# Editing a minibinder against RNA polymerase sigma-70

The target was RNA polymerase subunit sigma-70 from Sellimonas intestinalis, possibly a single domain of it: MDKKILEDYIDACEFIKETEAEIKKLEMKKRFVQDKVRGSNPDWPYEERSFSLGGSVETAADAFTLAREKRILEEQRKVASDLKLGVEEWMKEIPFRMQRIIRYKFFNRLSWEEVAMLMGQKCTAGSVRMEYQRFMEEN

The starting design was an 82-residue minibinder: SRRRLSRRERRRLRRLEREVRKTARKLEALARLLVLARQNLRAARGSSPIIQELARIQLRITREDYAEVARELAREVAEAAQ

The site lay across the target's helices. Binder helix 2 ran from a largely hydrophobic patch around target A12, F15, V79 and L83, past I72, to the charged R68 and R71. Binder helix 1 leaned on target F64. Nothing here was measured: the structures were predicted, and every verdict on binding was computed from them.

Each trial edited the incumbent, the best design up to that point, and was compared with it. Edits always name binder residues.

## Helix 2 and its neighbors on helix 1

Trial 1, L30H/I61L/D65E, ranked far worse than the starting design. Binder L30 had rested on target F64, I61 on target R71, I72 and E75, and D65 had formed a salt bridge with target R71. Histidine is more polar than leucine, and the other edits changed branching and reach. The variant could not be placed reliably, so its new contacts were unknown.

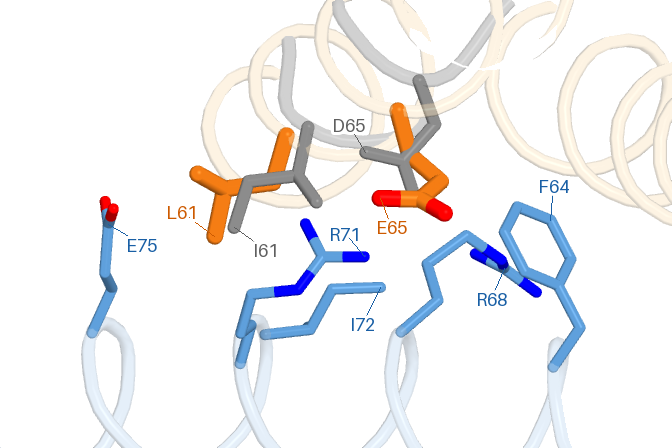
I61L and D65E near target F64, R68, R71, I72 and E75, overlaid on the earlier pose, with old side chains gray, new ones orange and target residues blue. Only one of the repeated predictions is pictured each time, with dashes for its possible hydrogen bonds; only those that persist from model to model count as bonds in the text.

In trial 2, S48L/I57M/R60V was predicted to destabilize the complex severely and left its arrangement uncertain. The binder's loop residue S48 had only grazed target D8, whereas I57 had packed against target I72, E75 and Q76. Valine could not reproduce the salt bridge from binder R60 to target E75, but that was only one possible cost.

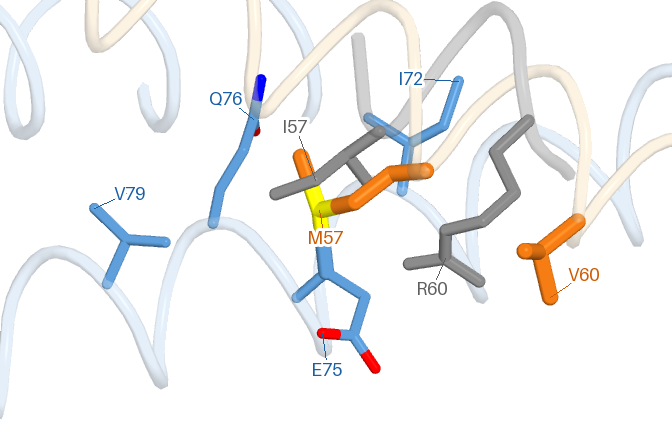
I57M and R60V beside target I72, E75, Q76 and V79.

With K26R/I57V in trial 3, the modelled interaction got much weaker. Both edits look conservative: arginine keeps the charge of the lysine that lay on target F64, and valine is isoleucine minus one carbon. Even so, no dependable pose emerged. Chemical similarity was no guarantee at these contact positions.

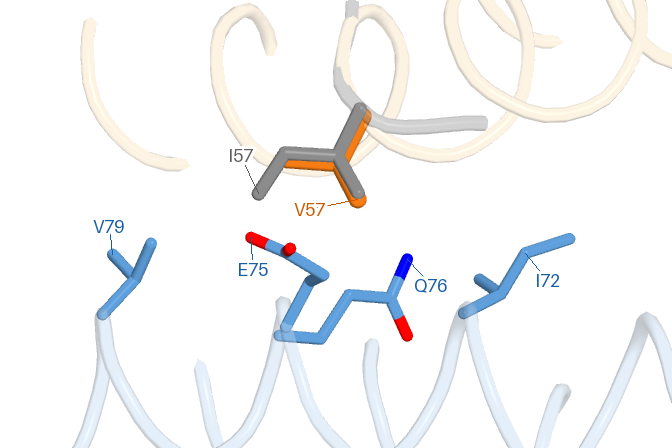
I57V with target I72, E75, Q76 and V79.

Trial 4, R25M/L54I, came out behind in the prediction. On helix 1, M25 packed against target V57 and E58, where arginine had just brushed V57. Binder I54 kept leucine's contacts with target A12, F15, Q76 and V79, including a hydrogen bond to Q76 involving the backbone. Binder S48 even gained a hydrogen bond to target D8. These contacts did not explain the decline.

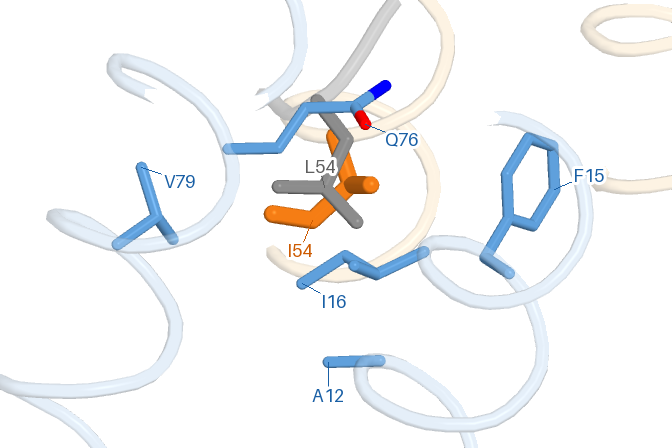
L54I among target A12, F15, I16, Q76 and V79.

L54I/D65Y, in trial 5, also ranked worse. This time binder I54 lost touch with target V79. Y65 still lay against target F64 and R68 but, being uncharged, gave up the salt bridge to R71. Binder E64 took over that pairing, while binder R60 came close to the same positive charge. L54I was common to this trial and the previous one, which suggested, without proving it, that isoleucine's earlier branch point fitted the patch less well.

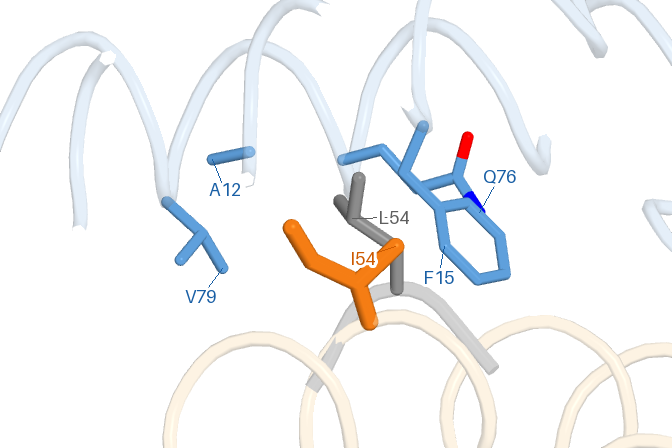
L54I near target A12, F15, Q76 and V79, with the old binder overlaid on the new pose.

Trial 6 made L33M/I57N, and the design fell far behind in the prediction. Binder L33 had made only glancing contact with target T65 and R68. Asparagine at 57 put a short polar group where a hydrocarbon had covered target I72, a plausible penalty, though there was no trustworthy pose in which to check it.

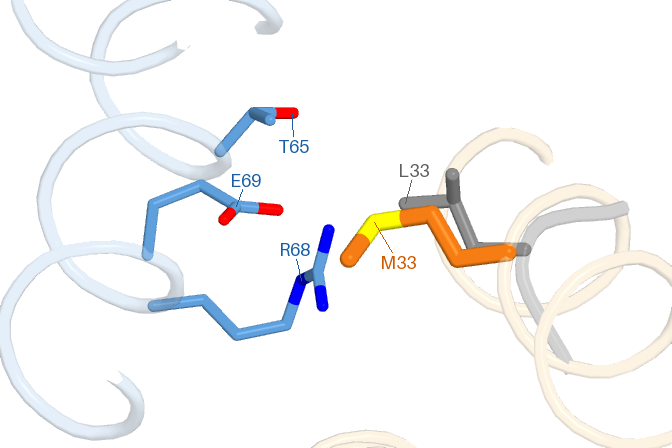
L33M near target T65, R68 and E69, overlaid on the earlier pose.

For L36I/I57A/D65E in trial 7, the modelled interaction was far weaker and the placement unresolved. Binder L36 had no consistent target partner. Alanine removed most of the packing surface at 57, and glutamate moved the charge at 65 one carbon farther out, perhaps disturbing its pairing with target R71.

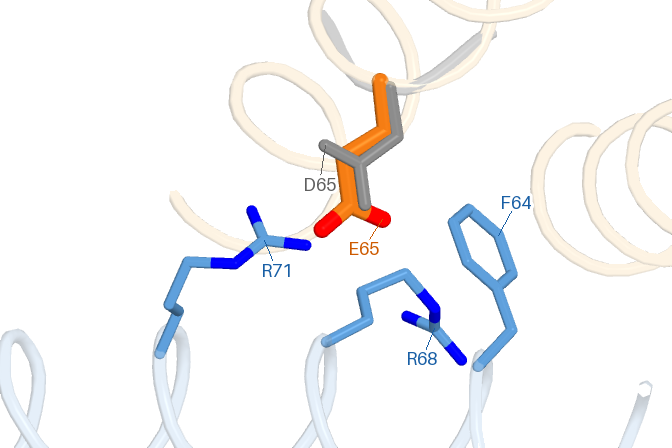
D65E near target F64, R68 and R71, overlaid on the earlier pose.

## The stretch from F15 to I72

Trial 8, I51K/L54N/D65R, was predicted to destabilize the complex greatly. Binder I51 and L54 had both packed on the ring of target F15, and the edits made one charged and the other polar. D65R also reversed a charge that had faced target arginines. Any of these could have hurt, and the model found no convincing arrangement.

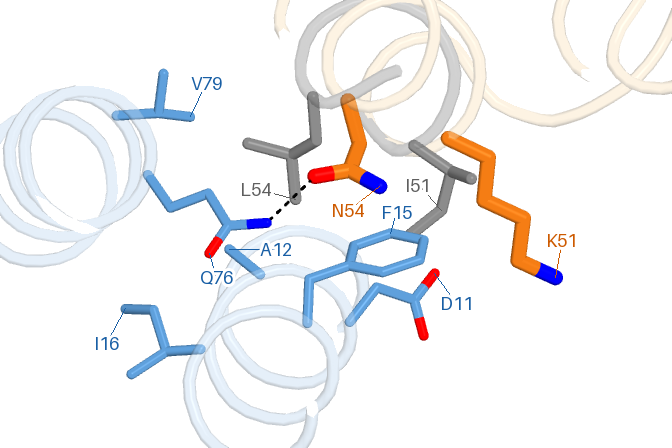
L54N and I51K with target D11, A12, F15, I16, Q76 and V79.

The pair I50V/I57V ranked far worse in trial 9, again with no reliable pose. Each edit removed one carbon, the first from a side chain against target D8 and L83, the second from the one beside target I72. I57V had now appeared in two steep declines, making it the likelier suspect, although it was never tested alone.

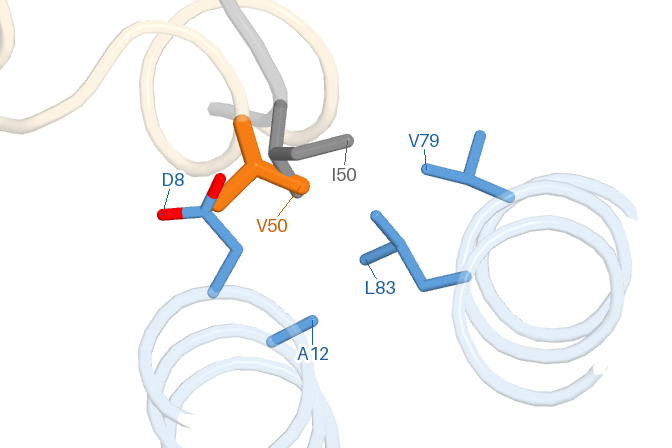
I50V beside target D8, A12, V79 and L83.

In trial 10, I57Y/Q58L made the modelled interaction much weaker. Both binder positions had touched target I72, and the edits supplied a bulky ring and extra hydrophobic surface. The resulting contacts could not be established. Variants with smaller, larger, polar and flexible residues at 57 had all fared badly, hinting that isoleucine's particular shape mattered.

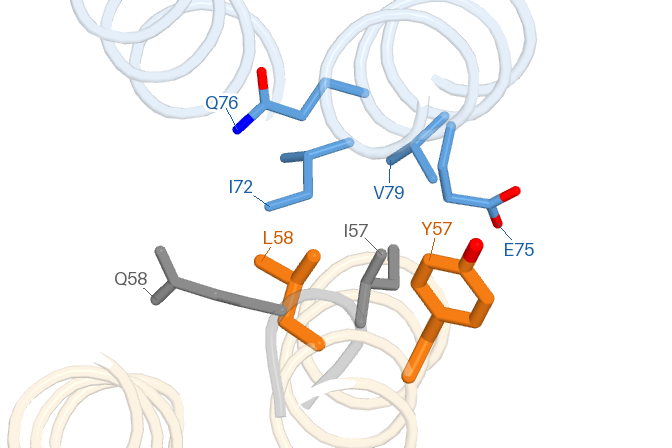
I57Y and Q58L near target I72, E75, Q76 and V79.

Trial 11, I50L/I51V/A55S, came out far behind in the prediction. It reshaped the binder side chain on target L83, shortened the one on target D11 and F15, and added a hydroxyl at the rim of F15. Together these small changes may have spoiled a close fit, but the pose was too uncertain to show how.

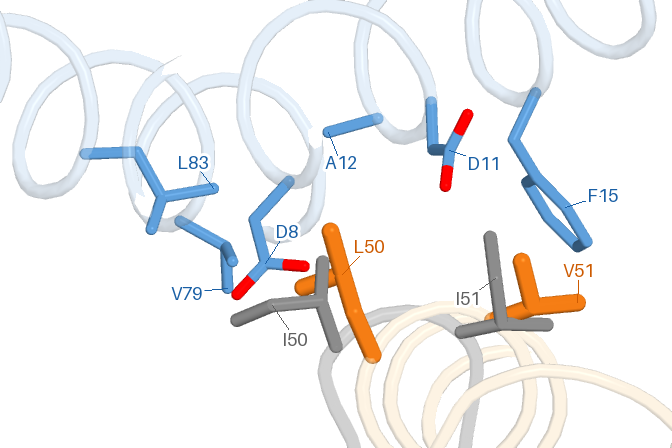
I50L and I51V with target D8, D11, A12, F15, V79 and L83.

In trial 12, I61P/E76T was predicted to stabilize the complex and became the incumbent. Binder P61 touched only target I72, dropping isoleucine's contacts with R71 and E75, and position 76 had no regular target contact before or after. Elsewhere, binder L30 reached target R68, and binder N40 packed on target F15 and hydrogen-bonded to E18. The R60 salt bridge to target E75 disappeared, as did the packing of binder Q58 on target I72 and of binder D65 on target F64.

Proline lacks the backbone hydrogen that a helix normally uses, so it may have bent helix 2 and let helix 1 settle closer. That remained an inference, since E76T came with it.

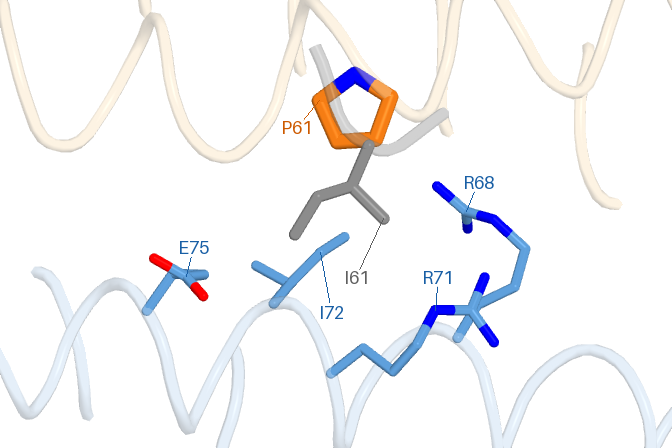
I61P beside target R68, R71, I72 and E75.

## Helix 1 and the loop

Trial 13 added K22V/E68A, which ranked better and was carried forward. Binder V22 packed on target V57 and A60, as lysine had, and a compact hydrophobic residue plausibly suited those nonpolar neighbors. Binder position 68 made no lasting target contact in either form. Meanwhile binder R25 lost its packing on target V57, and binder R32 approached the like charge of target K25. The contacts alone did not account for the gain.

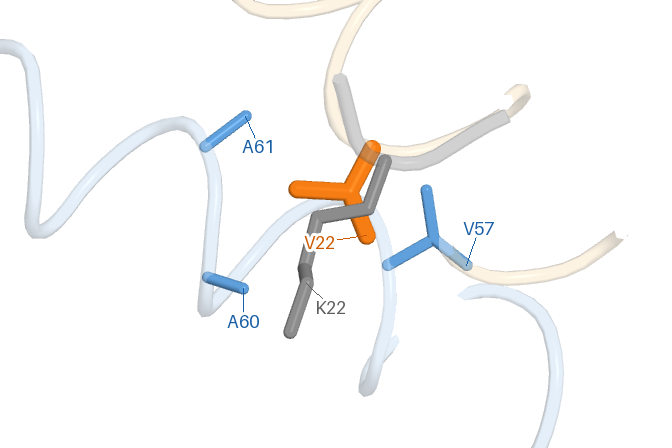
K22V against target V57, A60 and A61.

With S48N/I50M/E53I in trial 14, the modelled interaction became far weaker. In the incumbent, binder S48 had skimmed target K4 and D8, I50 had rested on target L83, and E53 on target V79. A larger loop residue and a longer side chain at 50 might have crowded this end, but no credible pose was available to confirm it.

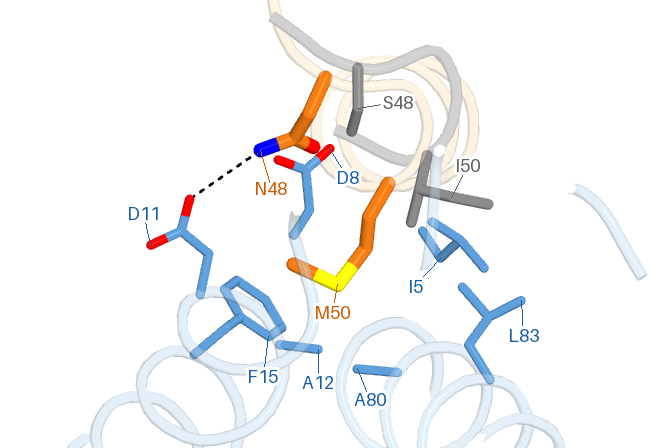
I50M and S48N near target I5, D8, D11, A12, F15, A80 and L83.

Trial 15, R21A/L30E, ranked far worse. Binder E30 formed a salt bridge with target R68, but leucine's packing on F64 and R68 was gone. Alanine at 21 no longer reached target V57, and binder V22 slipped away from target A60. The new charge pair, even with binder R32 no longer near target K25, apparently could not repay the lost packing along helix 1.

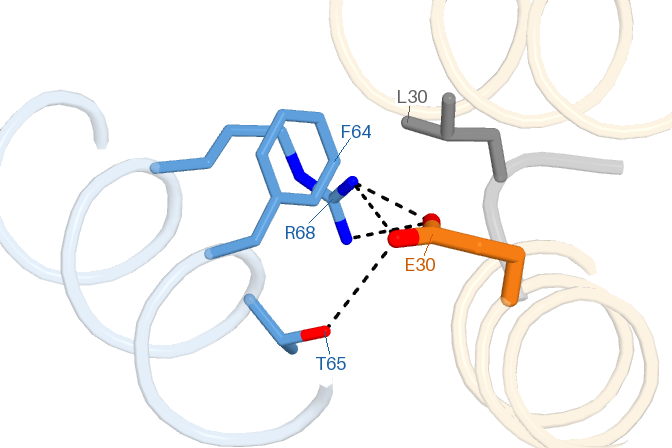
L30E with target F64, T65 and R68.

R18Y/S48A/I50V came out ahead in the prediction in trial 16 and became the incumbent. Binder R18 had lacked a steady partner, whereas Y18 packed on target L53, S56 and V57 and hydrogen-bonded to S56. Tyrosine suits such a mixed surface, offering both a broad ring and a hydroxyl. Binder A48 stayed at the fringe, V50 touched target D8 as well as L83, and L54 gained target I16.

Y18 was the most visible explanation, though the edits were not separated. I50V had also been part of trial 9, a reminder that an edit in a losing combination need not be harmful itself.

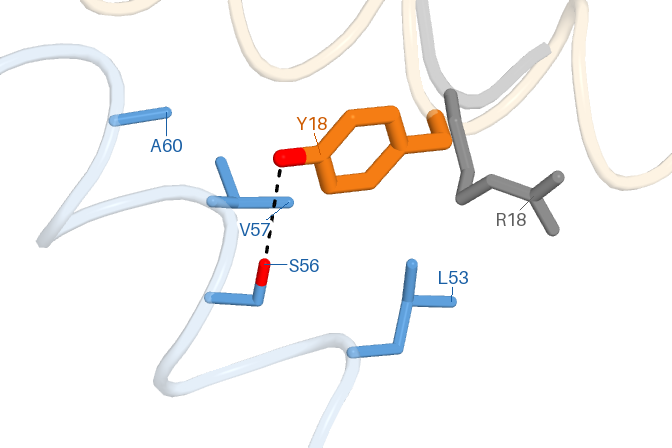
R18Y against target L53, S56, V57 and A60.

Trial 17, R14W/N40R, was predicted to destabilize the complex sharply, and the binder's position became uncertain. Binder R14 had no regular target contact, but N40 had fitted against target F15 and E18. Arginine could in principle pair with glutamate, yet it may have been too long for the space that asparagine occupied.

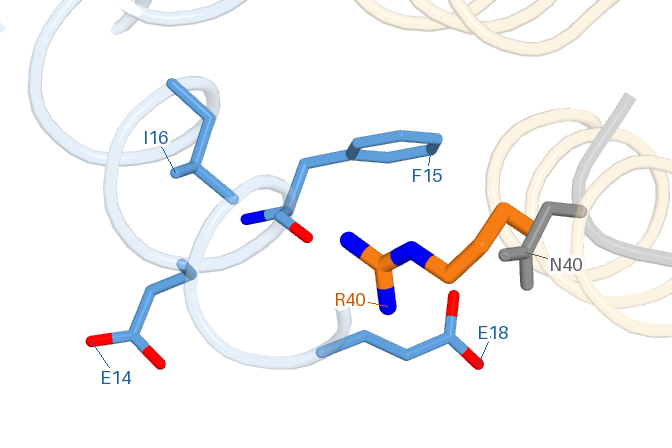
N40R near target E14, F15, I16 and E18, overlaid on the earlier pose.

In trial 18, V22I/R32M/N40Y ranked far worse and gave no dependable structure. Isoleucine added bulk beside target V57 and A60. Methionine removed binder R32's salt bridge to target E22, along with its repulsion from K25. Tyrosine was another large replacement for N40, consistent with limited room beside target F15, though the cause could not be isolated.

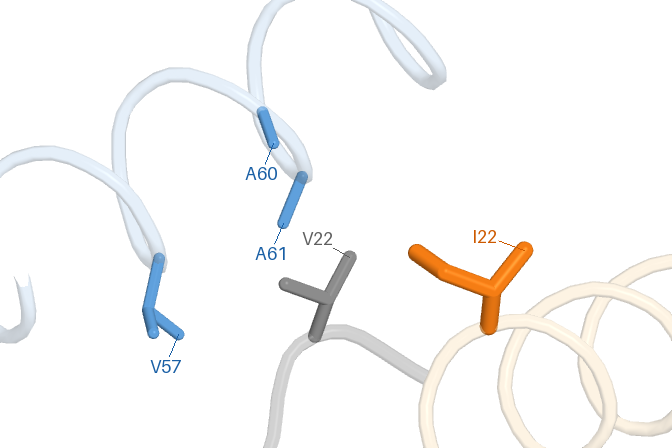
V22I near target V57, A60 and A61, overlaid on the earlier pose.

## The whole interface

The best design came from trial 16 and carried R18Y/K22V/S48A/I50V/I61P/E68A/E76T. It ranked far better than the start and had a confidently predicted interface.

Its sequence was: SRRRLSRRERRRLRRLEYEVRVTARKLEALARLLVLARQNLRAARGSAPVIQELARIQLRPTREDYAAVARELARTVAEAAQ

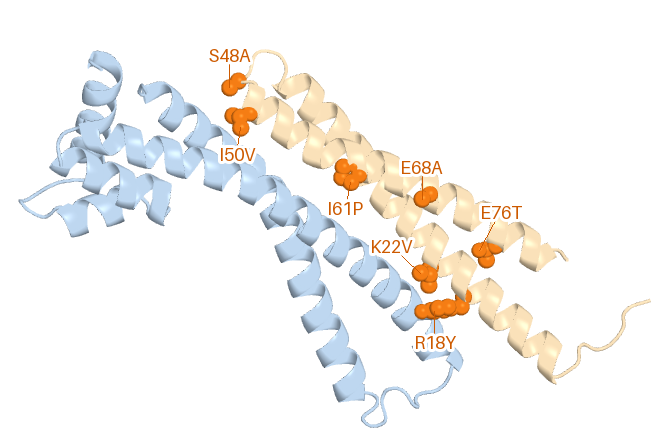
The final complex, with the target pale blue, the binder pale orange and side chains that differ from the start as orange spheres.

On helix 2, the predictions favored hydrophobic side chains of particular shapes: V50 by target L83, I51 and A55 on target F15, L54 among target A12, F15, I16 and V79, and I57 against target E75 and Q76. They also favored the design with P61 on target I72. Polar binder residues completed this face, with Q58 hydrogen-bonded to target E18, and T62 and the acidic D65 engaging target R68.

On helix 1, they favored an aromatic hydrogen-bonding residue at 18 for target L53, S56 and V57, a compact hydrophobic one at 22, and a small polar one at 40 between target F15 and E18. Binder R21 packed on target V57, K26 and L30 covered target F64, and R25 and R32 paired with target E58 and E22.

Since every trial combined edits, the cautions apply to patterns more than to single residues. The predictions argued against replacing binder I57, L54 or D65, making 30 or 51 polar, enlarging 40 or 48, and trading hydrophobic packing for a salt bridge.